The target was NusB, a bacterial transcription antitermination protein.

Target sequence: MKSARRRSRELATQGLYQWLLSGSPGGEIDAQLRGAQGFDKADHEHLDAILHGVIRDSEALSAAIAPCLDRPIEQLSPVERAVLLVAAFELKNHVDIPYRVVINEAVELAKTFGGADGYKYVNGVLDKLSAQLRVDETQAARKR

Its site was a mostly helical surface that combined aromatic and aliphatic side chains with polar and charged ones. The starting design against it was a minibinder of 93 residues.

Starting sequence: LEEALNRLSIRGMVLQMEVPDDLPNVDLARRAAGAIEDRAQEVKRRAREGTASREEVEDALRRLGEAIDLLERYGNDPAKAAELARRIAELLR

In silico complex, binder last:
Amino acid sequence: MKSARRRSRELATQGLYQWLLSGSPGGEIDAQLRGAQGFDKADHEHLDAILHGVIRDSEALSAAIAPCLDRPIEQLSPVERAVLLVAAFELKNHVDIPYRVVINEAVELAKTFGGADGYKYVNGVLDKLSAQLRVDETQAARKR
Amino acid sequence: LEEALNRLSIRGMVLQMEVPDDLPNVDLARRAAGAIEDRAQEVKRRAREGTASREEVEDALRRLGEAIDLLERYGNDPAKAAELARRIAELLR
Repeated sequence: MKSARRRSRELATQGLYQWLLSGSPGGEIDAQLRGAQGFDKADHEHLDAILHGVIRDSEALSAAIAPCLDRPIEQLSPVERAVLLVAAFELKNHVDIPYRVVINEAVELAKTFGGADGYKYVNGVLDKLSAQLRVDETQAARKR
Repeated sequence: LEEALNRLSIRGMVLQMEVPDDLPNVDLARRAAGAIEDRAQEVKRRAREGTASREEVEDALRRLGEAIDLLERYGNDPAKAAELARRIAELLR
């Protein structure tokens, strides 16, 4: 059975995808997600934190992601951008979630919403980003 | 035309999310939705680069719209999953 937090990440990705393509205000997207399939099964606190936190912090999150990319962030697909923004937000703001879990969930989001091998690119980008945002955790893992 | 492509892409994402996780052959419907997304981004890129004519972009919009209509009609029907995938692939050629 899919976890409530995995469902919240999926809904946040859907909402951020819409936000990236339309520029609709976060409150409007939030209202639309309340009608989406699976909303009742989601972790609503986690969903709200990701959706509104990414929209609020998008410039800072994009700035953190950009050095980890092999191309300008504007050339990423909207799926890749949305998934990376969710993961960057969790790496930065949800230290209770192990970085390997954040990466695994992002790879699963990319597989769910992408049609090609974009999940491999997402994995590579997040390996670099986690070394930056989770220095102590990633250094401990490398020593083991 | 970019706005039209964006509206189709959002609709496709919503439809993909509406496919139940435990549906038999769910991977075929999800792969078809991903192919629609990949093509929409390719068409947007070509339009921005000037490597697609207005007529080519308009034809791609029509084909993407038809593909999304098929996904909406049949995306939750596991008996039709293989036919759905074939028809969407044909539309996106």

All structures and binding effects described here were predicted by computation, and none is an experimental finding.

The binder's first helix supplied most of the starting interface. Its N6 lay against target L21 and hydrogen bonded to that residue's backbone, while binder S9, I10 and M13 gathered around target Y17. Binder M13, Q16 and M17 all met target F113. From the second helix, E37 reached target Y17 and V79, and Q41 rested on target P78. In a binder loop, D21 formed salt bridges with target K2 and R7. Each candidate was made from, and judged against, the best design up to that point, called the parent sequence.

## Candidate 1: M13G

The M13G variant showed reduced predicted binding to the target. In the binder's first helix, M13 had lain against target Q14, Y17 and F113, whereas the glycine variant could not be placed with confidence. Glycine removes the side chain and tends to weaken helices, and either effect could have contributed.

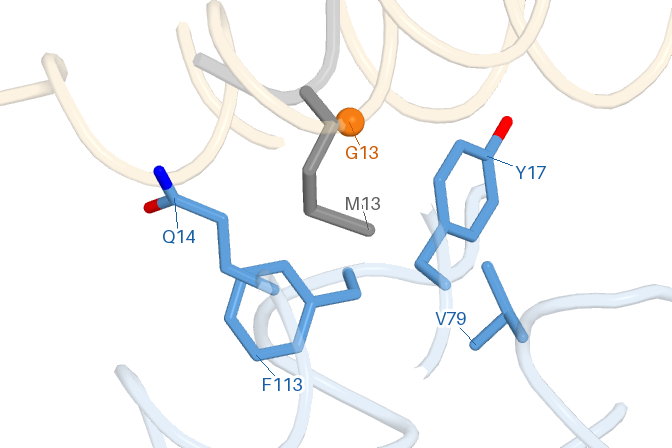
Binder swap M13G laid onto the parent's pose, with the old side chain in gray, the new residue in orange and target Q14, Y17, V79 and F113 in blue. Only one of the repeated predictions is pictured each time, with dashes for its possible hydrogen bonds; the description keeps to bonds found in a majority of the models.

## Candidate 2: M17I

The M17I variant had poorer binding in the model. One turn further along the helix, binder M17 had touched target E10, L11, Q14 and F113. No reliable pose emerged with isoleucine. It is also hydrophobic, but shorter and branched near the backbone, so it may have lacked the reach and flexibility of methionine.

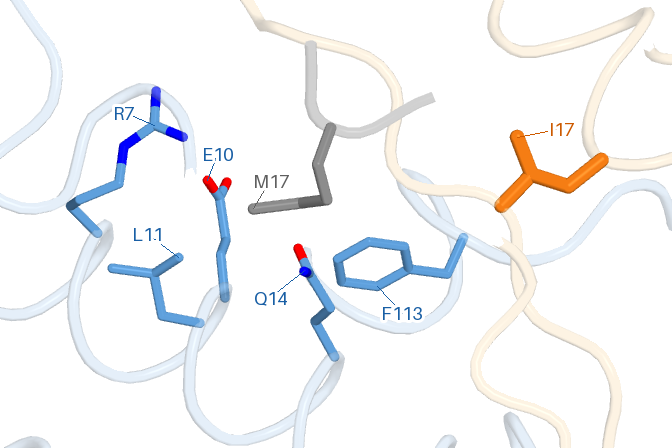
Binder swap M17I laid onto the parent's pose, near target E10, L11, Q14 and F113.

## Candidate 3: E18Y and G34Y

Predicted affinity for the target after E18Y and G34Y was reduced. Binder E18, in the first helix, had only grazed target Q37, and binder G34, in the second, had skimmed target G114 and G115. The variant's placement was uncertain. A ring in place of glycine might have crowded the target backbone, but neither swap was tested alone.

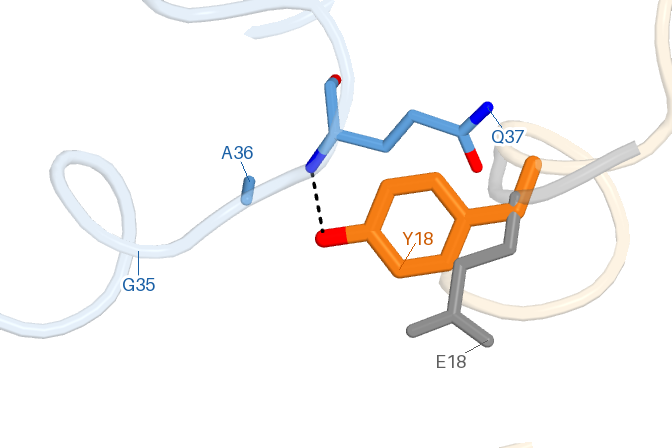
Binder swap E18Y with target G35, A36 and Q37.

## Candidate 4: I10R and M17L

The computed effect of I10R and M17L on binding, judged against the parent sequence, was a reduction. Binder I10 had sat against target Y17, Q18 and L21, and binder M17 against the patch around target L11 and F113. The model found no dependable arrangement for the variant. Arginine brought charge to a largely nonpolar contact and leucine shortened the reach at position 17, so either could have been responsible.

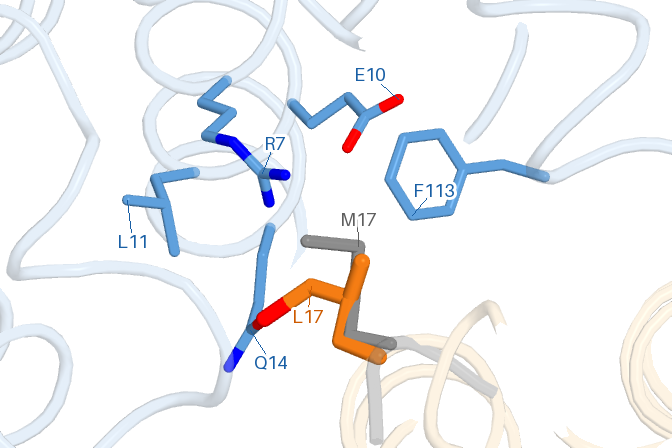
Binder swap M17L with target E10, L11, Q14 and F113.

## Candidate 5: E18I and D38L

Upon the swaps E18I and D38L, the complex was predicted to form less readily. Both acidic binder residues had been peripheral, E18 brushing target Q37 and D38, in the second helix, brushing target G115 and A116. The variant had no trustworthy pose, and such faint original contacts did not explain the loss.

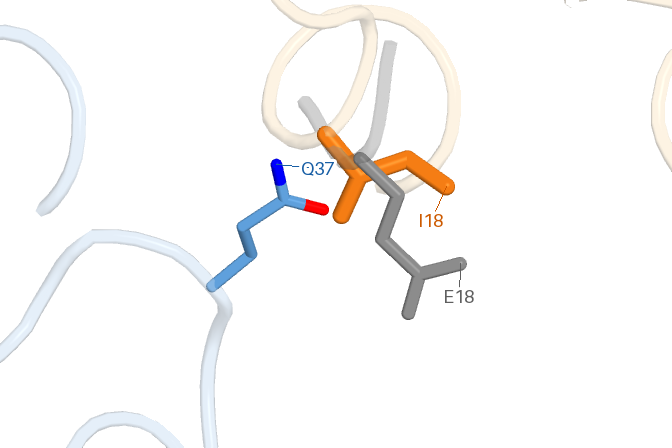
Binder swap E18I laid onto the parent's pose, beside target Q37.

## Candidate 6: N6M and M13D

With N6M and M13D, the binder's modelled hold on the target loosened. No bound arrangement could be assigned confidently. Methionine could not replace the side-chain hydrogen bond from binder N6 to the backbone of target L21, and aspartate put a charge where binder M13 had met target Y17 and F113. Both were plausible costs. The starting design remained the parent sequence.

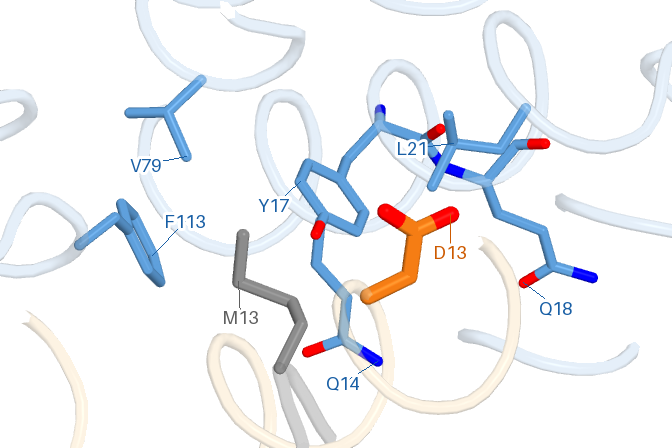
Binder swap M13D laid onto the parent's pose, near target Q14, Y17, V79 and F113.

## Candidate 7: M13F and E37M

The variant carrying M13F and E37M showed greatly improved predicted binding. Binder F13 kept the contacts with target Q14, Y17 and F113 and added target T13. Binder M37 still lay against target Y17, although the glutamate's hydrogen bond to that residue and its contact with target V79 were gone. Elsewhere, binder S9 gained a hydrogen bond to target Y17, and binder D21 lost its salt bridge with target R7.

A phenyl ring probably suited the target's aromatic patch, while methionine gave the tyrosine an uncharged neighbor. This comparison could not divide the credit between the swaps, and both were carried into the new parent sequence.

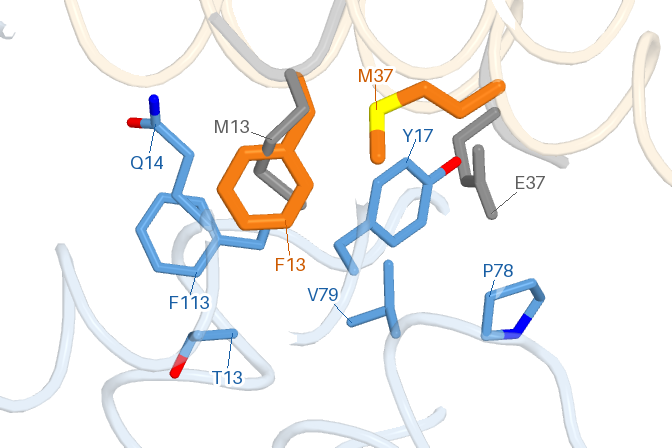
Binder swaps M13F and E37M with target T13, Q14, Y17, P78, V79 and F113.

## Candidate 8: S9E

The S9E variant had far poorer computed binding. Like the serine, binder E9 touched and hydrogen bonded to target Y17, and it also reached target L21. Binder F13 gained contact with target V79, but binder Q16 lost its hydrogen bond to the backbone of target T112. A longer, charged side chain may have been costly to shield from water between tyrosine and leucine.

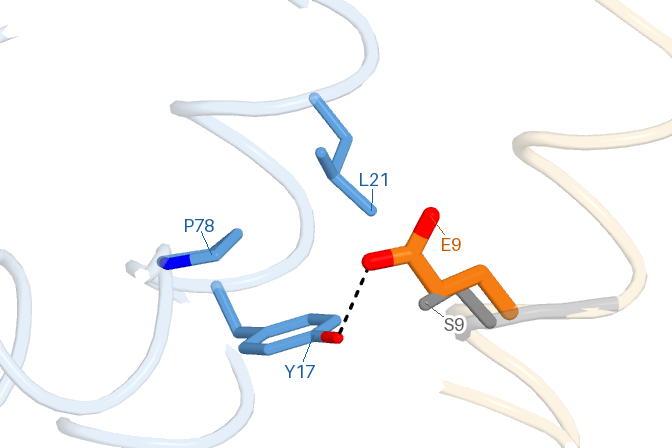
Binder swap S9E with target Y17, L21 and P78.

## Candidate 9: M17F and D38M

Expected affinity after M17F and D38M was sharply reduced. Binder F17 retained target E10 and F113 but exchanged L11 for Q14, and binder M38 settled against target G115, which the aspartate had hardly reached. Binder F13 and M37 both picked up target V79. However, binder S9 no longer nestled against target Y17, binder Q16 lost its hydrogen bond to target T112, and binder D21 lost its salt bridge with target K2. These scattered changes suggested that added bulk had shifted the binder, without showing which swap was responsible.

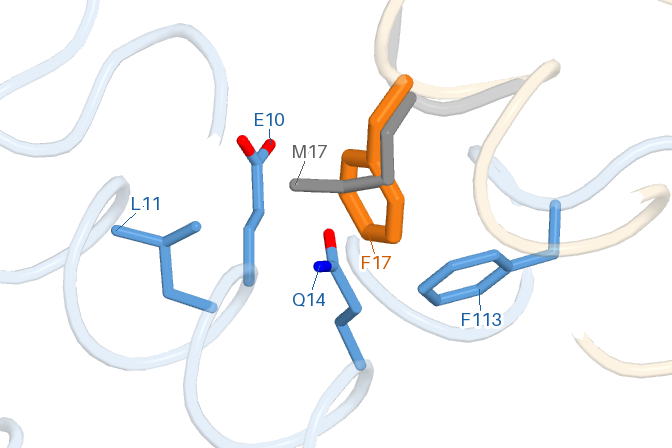
Binder swap M17F with target E10, L11, Q14 and F113.

## Candidate 10: S9A

Judged against the parent sequence, the predicted effect of S9A on binding was an improvement. Alanine gave up the hydrogen bond to target Y17 but stayed in contact with it, and binder F13 gained target V79. Alanine favors helices and has no hydroxyl to strip of water, which may have outweighed the lost bond. S9A was carried forward.

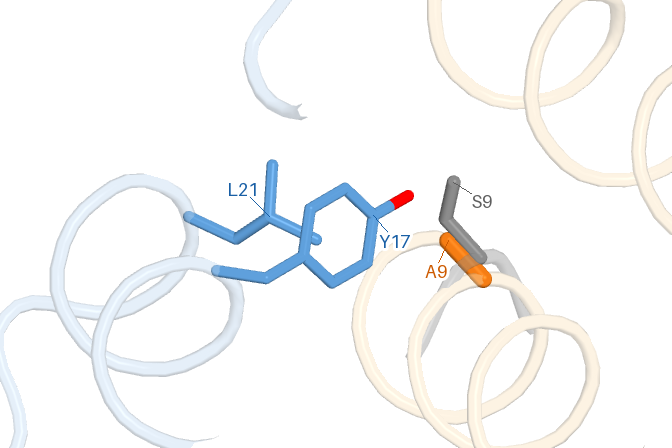
Binder swap S9A with target Y17 and L21.

## Candidate 11: M37E

Upon M37E, the complex was predicted to form much less readily. The restored glutamate touched target Y17, as methionine had, and hydrogen bonded to it, as did binder Q41. Binder R30 also came close to the similarly charged target K2. That repulsion and the cost of partly burying a carboxylate may have exceeded the value of the new bonds. By isolating position 37, this reversal showed that methionine mattered in this background.

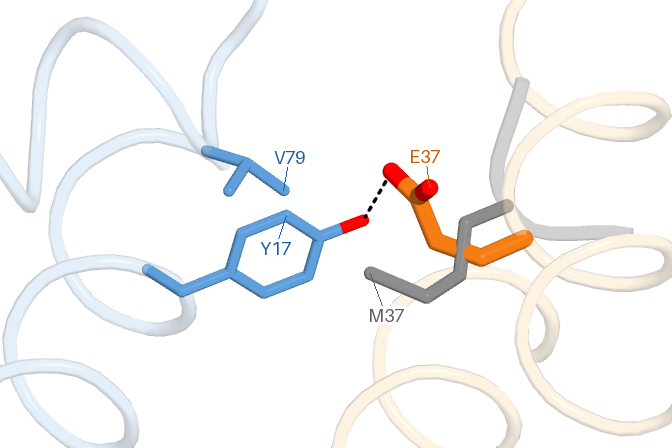
Binder swap M37E with target Y17 and V79.

## Candidate 12: M17W

With M17W, the binder's computed hold on the target loosened greatly. Tryptophan met target E10 and F113, just as methionine did in the parent sequence, so the contacts did not explain the result. Together with the earlier swaps at this position, it suggested a preference for a slender, flexible side chain.

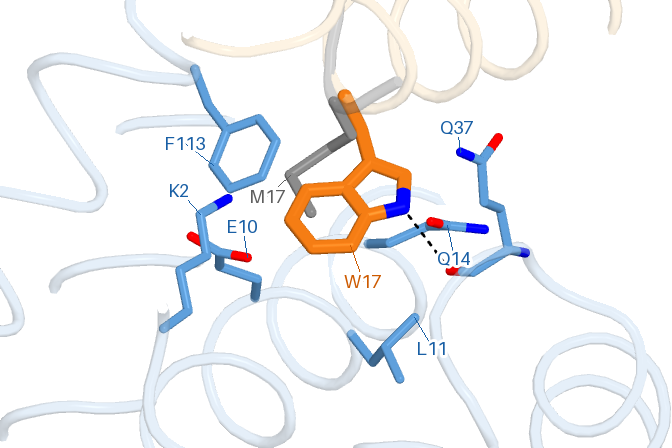
Binder swap M17W with target E10, L11, Q14 and F113.

## Candidate 13: A9L and K44R

The variant with A9L and K44R showed greatly reduced binding in the model. Binder L9 kept target Y17 and added target L21, while binder M37 lost its contact with target Y17. At position 44 in the binder's second helix, arginine only grazed target L21, as lysine had. Leucine may have crowded the space around the tyrosine, though this pair alone could not establish that.

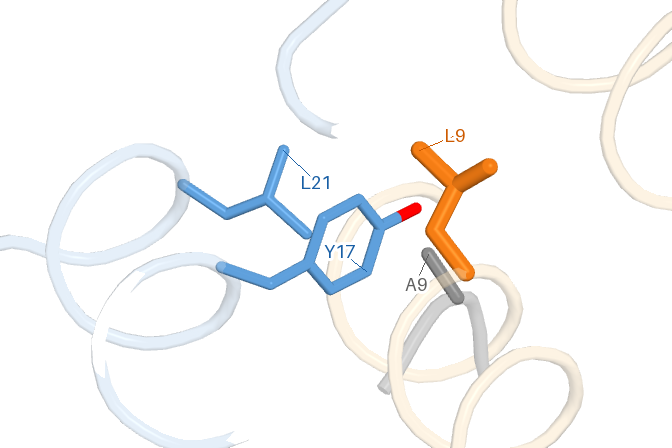
Binder swap A9L with target Y17 and L21.

## Candidate 14: A9L

The variant with A9L alone had poorer predicted binding. Leucine again extended the alanine's contact with target Y17 to include target L21, as glutamate had also done, which suggested that binder position 9 was best kept small. The loss was milder than with K44R present, and binder M37 stayed on target Y17. The arginine therefore probably added to the earlier penalty, although its own faint contact did not reveal how.

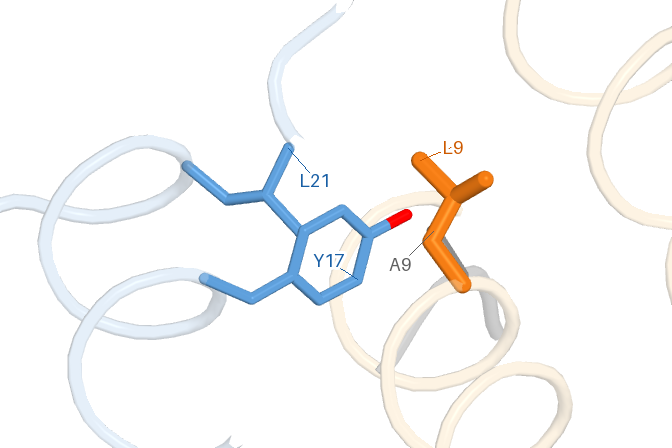
The single binder swap A9L beside target Y17 and L21.

## Candidate 15: Q16M

Predicted affinity for the target after Q16M was improved. In the binder's first helix, methionine kept the contact with target F113 and gave up the hydrogen bond to the backbone of target T112. Binder E18 gained a backbone hydrogen bond with target Q37, while binder F13 lost target V79. A nonpolar side chain may have suited the target's phenyl ring better than an amide did. Q16M joined the parent sequence.

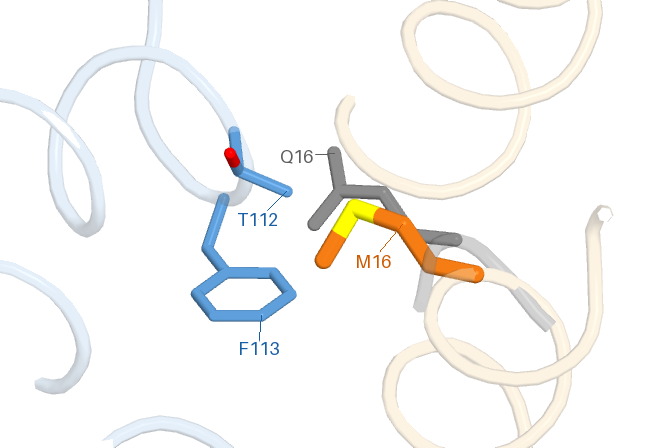
Binder swap Q16M with target T112 and F113.

## Candidate 16: N6L and I10W

With N6L and I10W, the binder's modelled hold on the target became far looser. Binder N6 had hydrogen bonded to the backbone of target L21, and binder I10 had lain against target Y17 and Q18. The variant could not be positioned reliably. Leucine cannot make that side-chain bond and tryptophan may have been too large, but their effects were not separated.

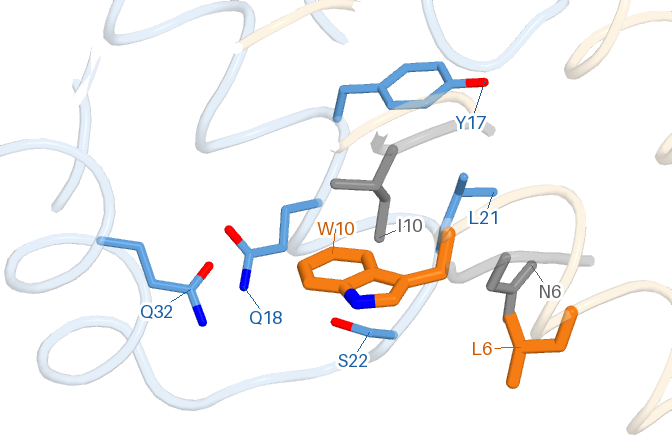
Binder swaps N6L and I10W with target Y17, Q18, L21, S22 and Q32.

## The final design

The best design was candidate 15, which carried S9A, M13F, Q16M and E37M. It was predicted to bind far better than the starting design, and its interface was modelled with confidence.

Final sequence: LEEALNRLAIRGFVLMMEVPDDLPNVDLARRAAGAIMDRAQEVKRRAREGTASREEVEDALRRLGEAIDLLERYGNDPAKAAELARRIAELLR

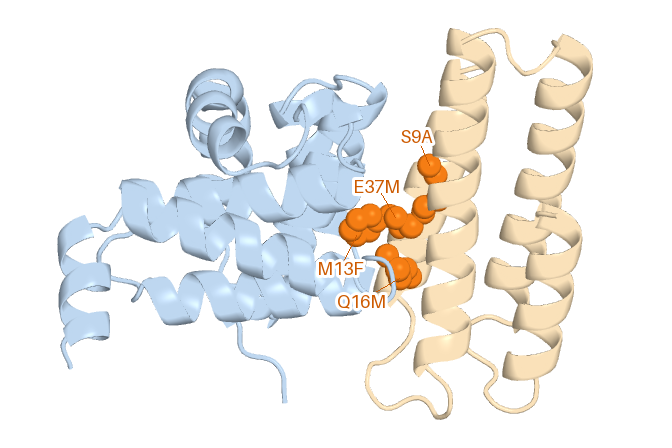
The whole final complex, with the target in pale blue, the binder in pale orange and the side chains that differ from the start as orange spheres.

The predictions favored nonpolar side chains around target Y17 and F113. Binder F13 touched both, with binder A9, I10 and M37 alongside the tyrosine and binder M16 and M17 alongside the target's phenylalanine. Single swaps supported a small residue at binder position 9 and methionine at 16, 17 and 37, whereas phenylalanine at 13 was only introduced as part of a pair. Polar contacts remained at the edges, from binder N6, E18 and D21 to target L21, Q37 and K2 respectively, although their individual worth was not tested.

The predictions disfavored glycine at binder position 13, glutamate or leucine at 9, glutamate at 37, and branched or aromatic replacements at 17. Swaps at 6, 10, 18, 34, 38 and 44 appeared only in losing pairs, so the case against each was weaker. Near the target's aromatic residues, the predictions repeatedly favored a nonpolar side chain of suitable size over a polar one that offered a hydrogen bond.